The target was the S-adenosylmethionine decarboxylase proenzyme from Planctomycetaceae: MEHLGQHVIIELWGCQESVINDAALVRTAMLDAVRAANATLLDLNVHMFSPHGVTGVAVLSESHLSVHSWPEYGYVAADVFTCGNTTKPQAAAETLKRHFGSTHTVVTELRRGEFPKPAPSSAKAGKKKHNRPALAEPAAV

The starting design was a 66-residue minibinder: GMTRLEFALRFFLRQAGLSPAEVRRYGREAARKFADEPPRAAAEFQSLVLEPPEERARRVEEILAQ

Backbone model:
Amino acid sequence: MEHLGQHVIIELWGCQESVINDAALVRTAMLDAVRAANATLLDLNVHMFSPHGVTGVAVLSESHLSVHSWPEYGYVAADVFTCGNTTKPQAAAETLKRHFGSTHTVVTELRRGEFPKPAPSSAKAGKKKHNRPALAEPAAV
Amino acid sequence: GMTRLEFALRFFLRQAGLSPAEVRRYGREAARKFADEPPRAAAEFQSLVLEPPEERARRVEEILAQ
């Protein structure tokens, strides 16, 4: 059914230092990531810190995408929060990975407002039974 | 000004729903404590949203007490 949003937390390691320390290249990566996520951009602010480091925040319809870079460590902390059924926040993570040249990317996904569902059982899990969800009643939404 | 690390940590603390006073205090304190390990601090504080909302401030205190 429906859920209110998806929050993807992204750690990008081994990034190309010159790329993640370039405000214009970070801006381009963020624009491409918003498009890949099928999200609607409302505003994009990118700030260059001295002597290095870039922070960008994209305001999306009822959501955001952010990037915080530490070029001296080759590291980017990013997150993508999107609402609705048609957005693809995982695609934004892949886009940032490509643009920044990350050699090791960790992605953690959190779904917000999702109704509880029983875990699917394996068809051959030795013993097949279908437990009804004991307590889950659909709430009026 | 505010350092790059403090700016990012305040962003993560607001994202986690901490109060404005908590954001200012914890952000400044954490940026001082973790000045030499920004990626670790970023990962710890960005992950606060994975905790139940009522536990997030306590998790921050645990991180700062290390």
């Amino acid at each position: 059914m429906e859920h209110l949003g998806q929050h993807v937390i992204i750690e990008l390691w081994g990034c190309q230092e010159s790329v993640i320390n370039d405000a214009a290249l970070v801006r381009t990566a963020m624009l491409d990531a918003v498009r890949a996520a099928n999200a609607t951009l409302l505003d994009l602010n990118v700030h260059m810190f001295s002597p290095h480091g870039v922070t960008g925040v994209a305001v999306l319809s009822e959501s955001h995408l952010s990037v915080h870079s530490w070029p001296e460590y080759g590291y980017v902390a990013a997150d993508v929060f999107t609402c609705g059924n048609t957005t693809k926040p995982q695609a934004a993570a892949e886009t940032l990975k490509r643009h920044f040249g990350s050699t090791h990317t960790v992605v953690t996904e959190l779904r917000r407002g999702e109704f509880p569902k029983p875990a699917p059982s394996s068809a051959k899990a030795g013993k097949k039974k279908h437990n009804r969800p004991a307590l889950a009643e659909p709430a009026a939404v | 000004g505010m350092t790059r690390l403090e700016f990012a940590l305040r962003f993560f603390l607001r994202q986690a729903g901490l109060s404005p006073a908590e954001v200012r205090r914890y952000g400044r304190e954490a940026a001082r404590k973790f000045a030499d390990e920004p990626p670790r601090a970023a990962a710890e504080f960005q992950s606060l949203v994975l905790e139940p909302p009522e536990e997030r401030a306590r998790r921050v205190e645990e991180i700062l007490a290390q």

The site lay mainly on the target's β-strands. The binder's first helix covered target residues Phe49, Thr55, Val57, Ser66 and His68, while its third helix ran from Trp13, Tyr73 and Tyr75 toward Ile9, Thr108 and Leu110. Both helices met the target's Trp70.

Every structure and binding outcome described here was computed, and none was measured. Each round tested a mutation in the working design, the best binder up to that point.

## Round 1: Q46M

Gln46, in the binder's third helix, lay against target Ile9 and hydrogen-bonded to the backbone of Ala78. Q46M gave what was predicted to be a better binder, and it joined the working design.

Met46 gave up the hydrogen bond but touched Ile9, Ala77, Ala78 and Asp79. Elsewhere, binder Leu5 reached Trp70, and Gln15 settled against His64 while losing its hydrogen bond to Asp79. A flexible, nonpolar side chain probably filled this patch better than an amide.

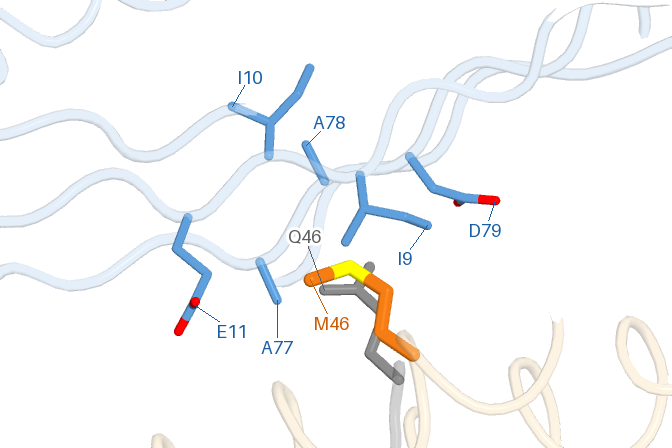
Q46M near target Ile9, Ala77, Ala78 and Asp79, with the old side chain in gray, the new one in orange and target residues in blue. These views use one predicted model apiece and draw its polar contacts as dashes; the description keeps to bonds found in a majority of the models.

## Round 2: A42I

Binder Ala42, one helical turn away, rested on target Trp70. The A42I variant was predicted to lose much affinity and was dropped.

Ile42 touched Tyr75 as well as Trp70, and Met46 reached Glu11. However, Met46 lost Ala78 and Asp79, and binder Ala8 lost Trp70. The branched side chain may have wedged the surfaces apart.

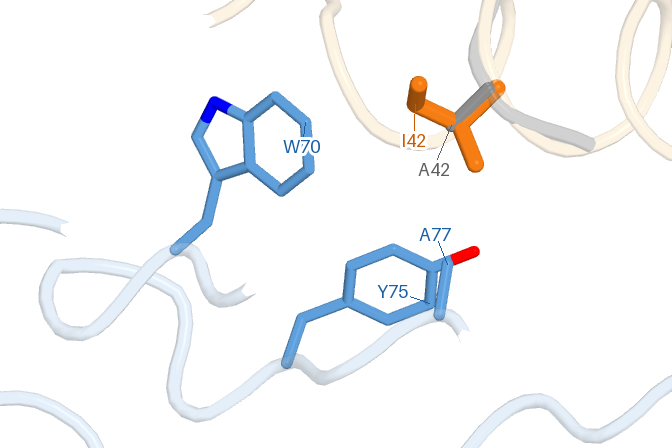
A42I near target Trp70, Tyr75 and Ala77, with the old binder laid onto the new pose.

## Round 3: R4K

In the binder's first helix, Arg4 touched target Phe49 and Trp70, hydrogen-bonded to the His52 backbone and formed a salt bridge with Glu72. R4K was expected to leave the binder about as able to bind, so arginine stayed.

Lys4 kept both aromatic partners, added Gly53 and hydrogen-bonded to the Ser69 backbone, while binder Leu5 lost Trp70. Arginine's particular polar bonds appeared to be replaceable.

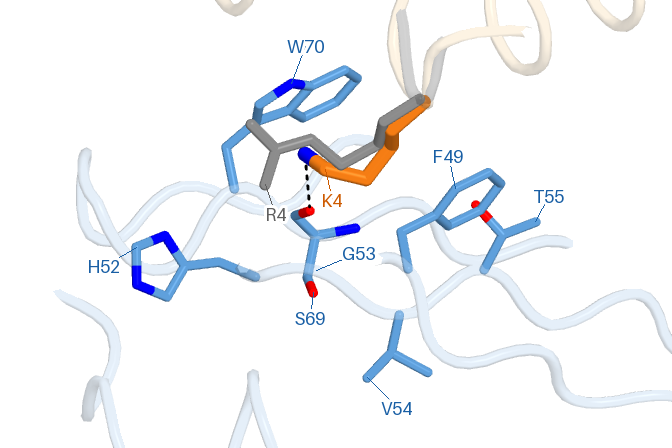
R4K among target Phe49, His52, Gly53, Ser69 and Trp70.

## Round 4: M46F

Binder Met46 lay across target Ile9, Ala77, Ala78 and Asp79. Engineered into the working design, M46F greatly loosened predicted binding and was discarded.

Phe46 touched the same residues, so the contacts did not explain the loss. A rigid ring may have fitted poorly where methionine could bend.

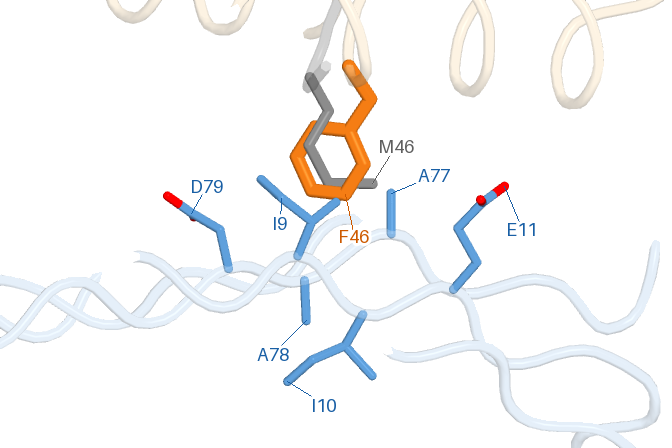
M46F against target Ile9, Ala77, Ala78 and Asp79.

## Round 5: L50R

Binder Leu50, further along the third helix, touched target Thr108 and Leu110. With L50R, the binder was predicted to be on par with the working design, which kept its leucine.

Arg50 retained only Leu110. Its long aliphatic stem probably stood in for leucine, with the charge left toward solvent.

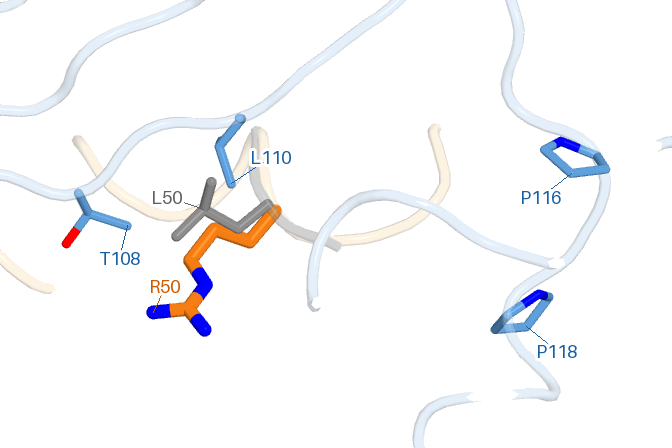
L50R beside target Thr108 and Leu110.

## Round 6: M46G

M46G removed the binder side chain that spanned target Ile9, Ala77, Ala78 and Asp79. The variant was predicted to suffer a large loss of affinity, and methionine was retained.

Gly46 only grazed Ile9. The mutation likely left a cavity, and glycine also tends to destabilize helices.

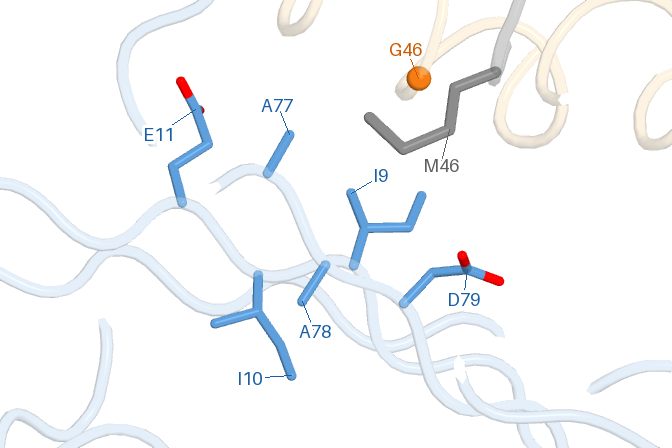
M46G facing target Ile9, Ala77, Ala78 and Asp79.

## Round 7: P52L

Pro52, in the binder loop after the third helix, had no lasting contact with the target. P52L was expected to leave the binder far less able to bind and was set aside.

The variant could not be placed reliably on the target, so no contacts explained the result. Proline's restricted backbone may have helped to shape the loop.

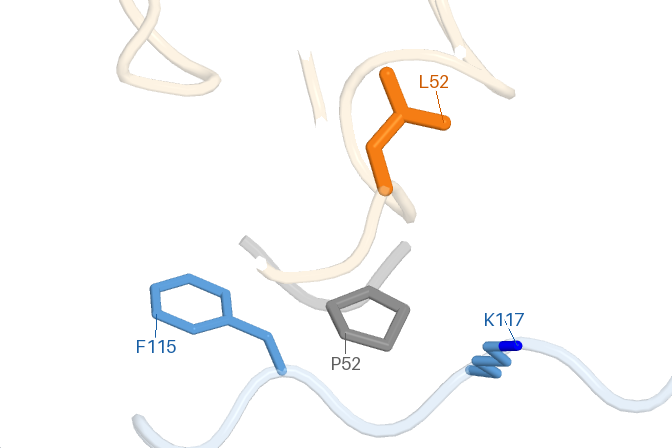
P52L near target Phe115 and Lys117, with the variant laid onto the earlier design's pose.

## Round 8: P39L

Binder Pro39, near the start of the third helix, nestled among target Trp13, Tyr73 and Tyr75. In the model, P39L loosened binding severely, and proline stayed.

Leu39 kept these partners and added Trp70, but binder Leu5 and Ala8 lost Trp70, and Pro38 lost Tyr73. Proline's compact ring suits both aromatic faces and the beginnings of helices. The longer leucine probably disturbed the seating of its neighbors.

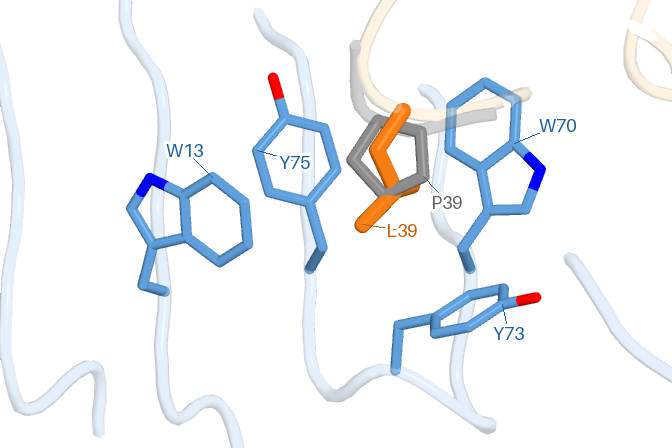
P39L among target Trp13, Trp70, Tyr73 and Tyr75.

## Round 9: F12K

Phe12, in the binder's first helix, leaned on target His68. F12K yielded what was predicted to be a much poorer binder and was not kept.

Lys12 left His68, forming a hydrogen bond to Ser66 and a salt bridge with Asp79. These bonds apparently could not repay the lost aromatic packing and the cost of drawing a charge out of water.

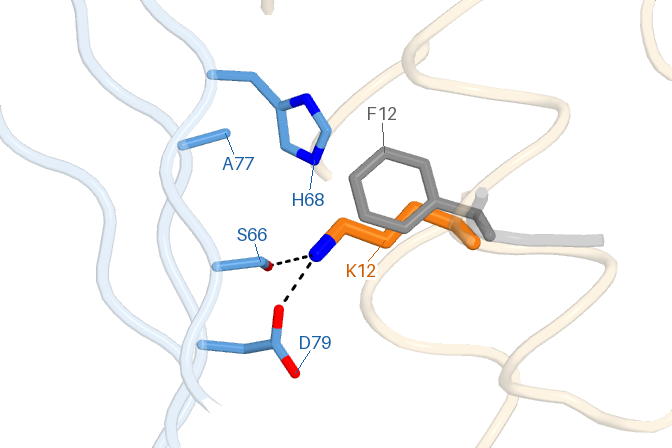
F12K near target Ser66, His68 and Asp79.

## Round 10: L50I

L50I moved the branch point of the binder side chain that touched target Thr108 and Leu110. The variant was predicted to keep roughly the same affinity, and the working design was unchanged.

Ile50 held Leu110 and exchanged Thr108 for Ile9. As with arginine, an aliphatic contact with Leu110 seemed sufficient.

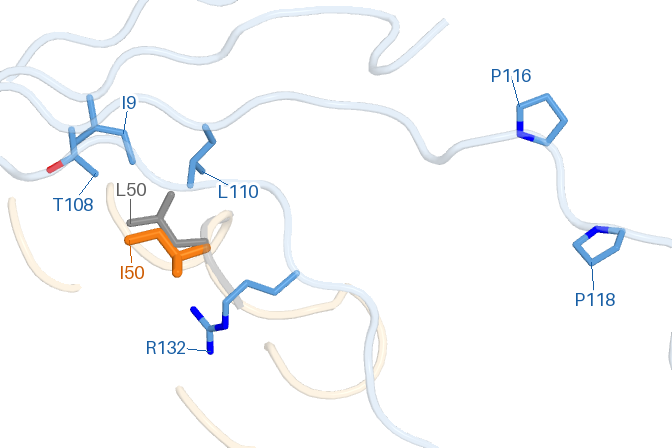
L50I beside target Ile9, Thr108 and Leu110.

## Round 11: R4I

R4I replaced the binder arginine that lay against target Phe49 and Trp70 and bonded to His52 and Glu72. The mutation was expected to leave the binder better able to bind, and it was carried forward with Q46M.

Ile4 made no polar bonds but fitted against Phe49, Gly53, Val54 and Trp70. Binder Phe7 also gained His68, and the backbone of Asp36 hydrogen-bonded to Tyr73. This aromatic-lined spot probably suited a compact hydrophobe better than either long, charged side chain.

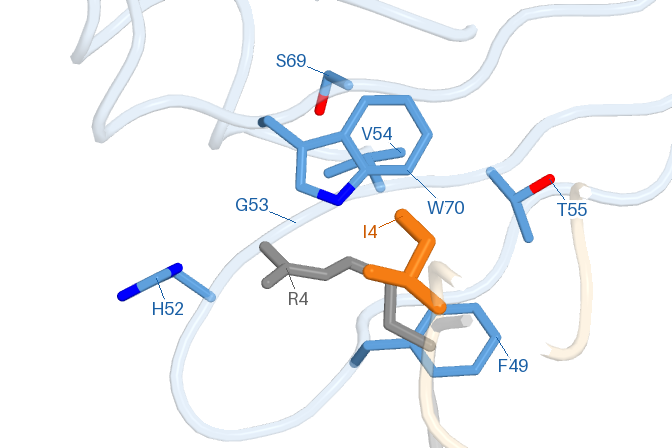
R4I among target Phe49, Gly53, Val54 and Trp70.

## Round 12: A43P

Binder Ala43, within the third helix, only brushed target Glu11 and Tyr75. Introducing A43P sharply weakened predicted binding, so alanine remained.

Pro43 made fuller contact with Glu11, which did not account for the loss. Proline cannot donate a backbone hydrogen bond, and it may have strained the helix carrying Ala42 and Met46.

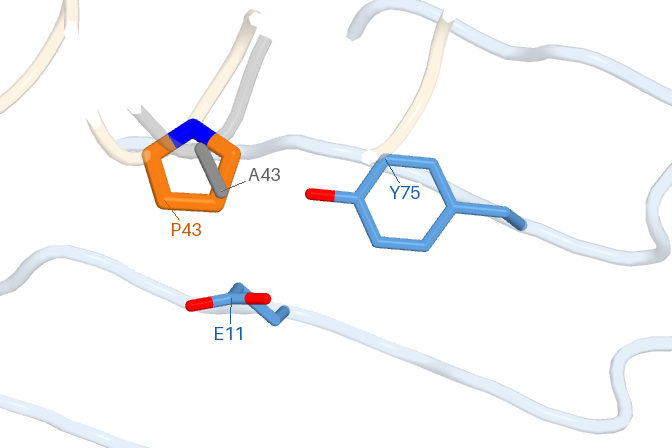
A43P beside target Glu11 and Tyr75.

## Round 13: L5Q

Leu5, in the binder's first helix, rested against target Trp70. L5Q made for a far poorer binder in the prediction and was dropped.

Gln5 scarcely reached Trp70, while binder Phe11 lost His64 and Met46 lost Asp79. A polar amide was probably a poor cover for the indole ring, and the effect seemed to spread to both helices.

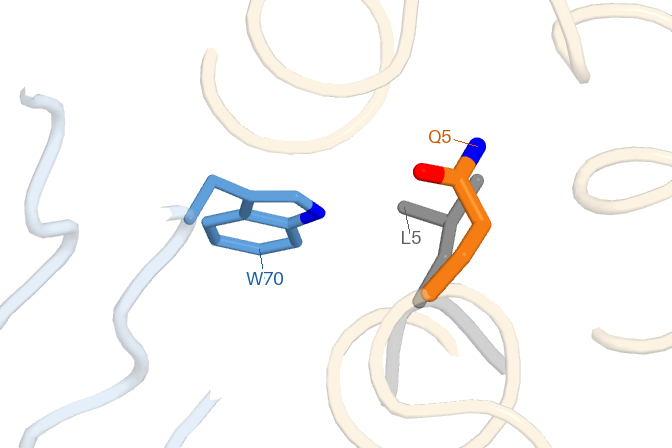
L5Q next to target Trp70.

## Round 14: E51Y

Glu51, in the binder loop beside Pro52, made no persistent contact with the target. The E51Y variant was predicted to lose a great deal of affinity and was discarded.

No dependable model of the complex emerged, leaving the cause unclear. As at Pro52, lying outside the interface did not make a residue safe to change.

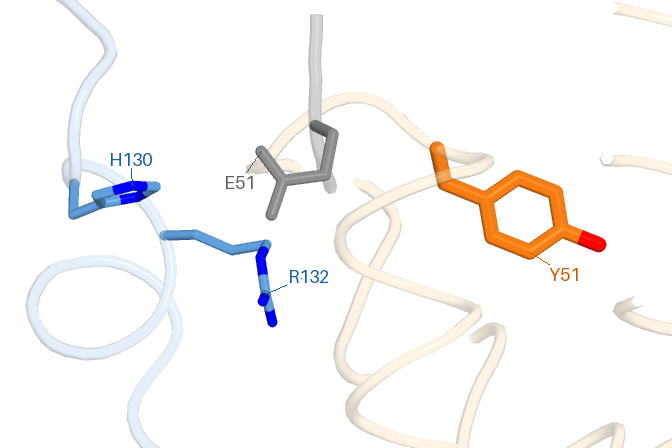
E51Y near target His130 and Arg132, with the variant laid onto the earlier design's pose.

## Round 15: L50H

In the working design, binder Leu50 now touched target Ile9 along with Thr108 and Leu110. L50H was expected to leave the binder much less able to bind, and leucine stayed.

The variant's placement was too uncertain to reveal contacts. Polarity alone was an unlikely cause, since arginine had been tolerated, albeit before R4I. Histidine's flat, polar ring may have lacked the aliphatic surface that leucine, isoleucine and arginine all offered.

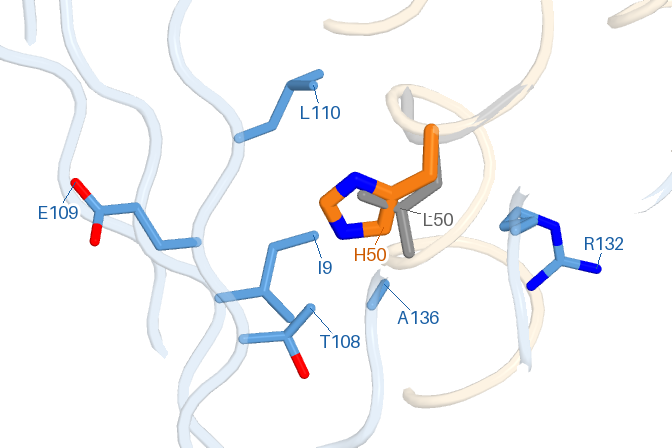
L50H near target Ile9, Thr108 and Leu110, with the variant laid onto the earlier design's pose.

## Round 16: F11W

Phe11, in the binder's first helix, covered target Val57, His64, Ser66 and His68. Built into the working design, F11W roughly preserved predicted binding and was not adopted.

Trp11 kept those partners and hydrogen-bonded to Ser66 and Asp79. However, the binder shifted on the target, and its Gln15 lost a hydrogen bond to His64. The gains and losses probably cancelled.

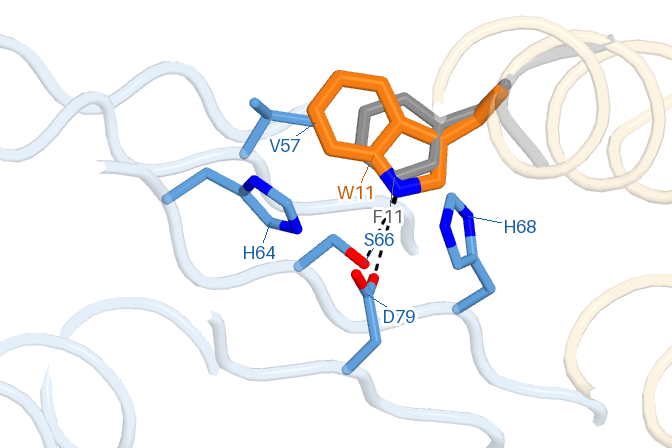
F11W against target Val57, His64, Ser66, His68 and Asp79.

## Round 17: F12A

F12A trimmed away the binder ring that lay on target His68. The result was predicted to be a poorer binder, and phenylalanine was retained.

Ala12 held no consistent contact, and binder Met46 lost Ile9. The loss was milder than with lysine in the earlier working design, suggesting that removing the ring was costly and that placing a charge there cost more.

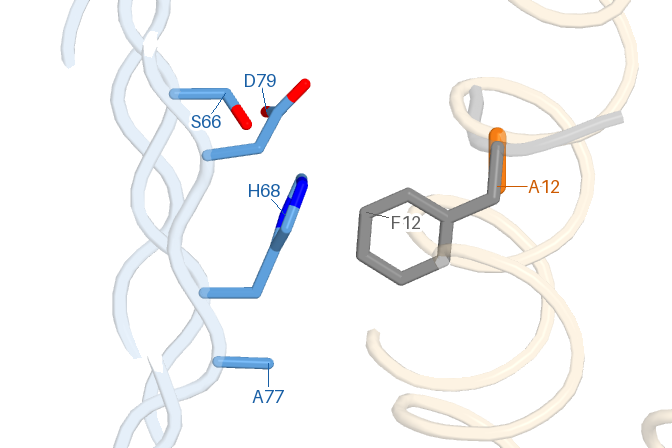
F12A near target Ser66, His68, Ala77 and Asp79.

## The final design

The best design overall carried R4I+Q46M: GMTILEFALRFFLRQAGLSPAEVRRYGREAARKFADEPPRAAAEFMSLVLEPPEERARRVEEILAQ

It was predicted to bind far better than the starting design, and its interface was modelled with confidence.

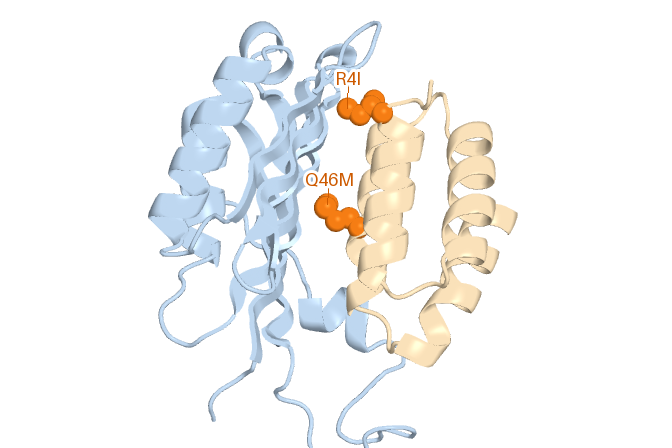
The whole final complex, with the target in pale blue, the binder in pale orange and the side chains changed from the start as orange spheres.

## What the target wants

The predictions favored closely fitted nonpolar side chains over added polar bonds. In the binder's first helix, they favored a compact hydrophobe at position 4, against target Phe49 and Trp70, and leucine at position 5, also against Trp70. Aromatic rings suited positions 11 and 12 around target His68, with either phenylalanine or tryptophan serving at 11. Binder Phe7, Ala8, Gln15, Pro38 and Val49 also lined the interface but were never varied.

In the third helix, the predictions favored proline at position 39 among the target's aromatic rings, a small residue at 42 against Trp70, and flexible methionine at 46 over Ile9, Ala77, Ala78 and Asp79. Position 50 accepted several side chains that offered aliphatic surface to target Leu110.

The predictions argued against extra bulk at binder positions 39 and 42, a rigid ring or an empty space at 46, a polar amide at 5, lysine or alanine at 12, proline at 43 and histidine at 50. They also favored leaving Glu51 and Pro52 in place, although neither held a steady contact with the target.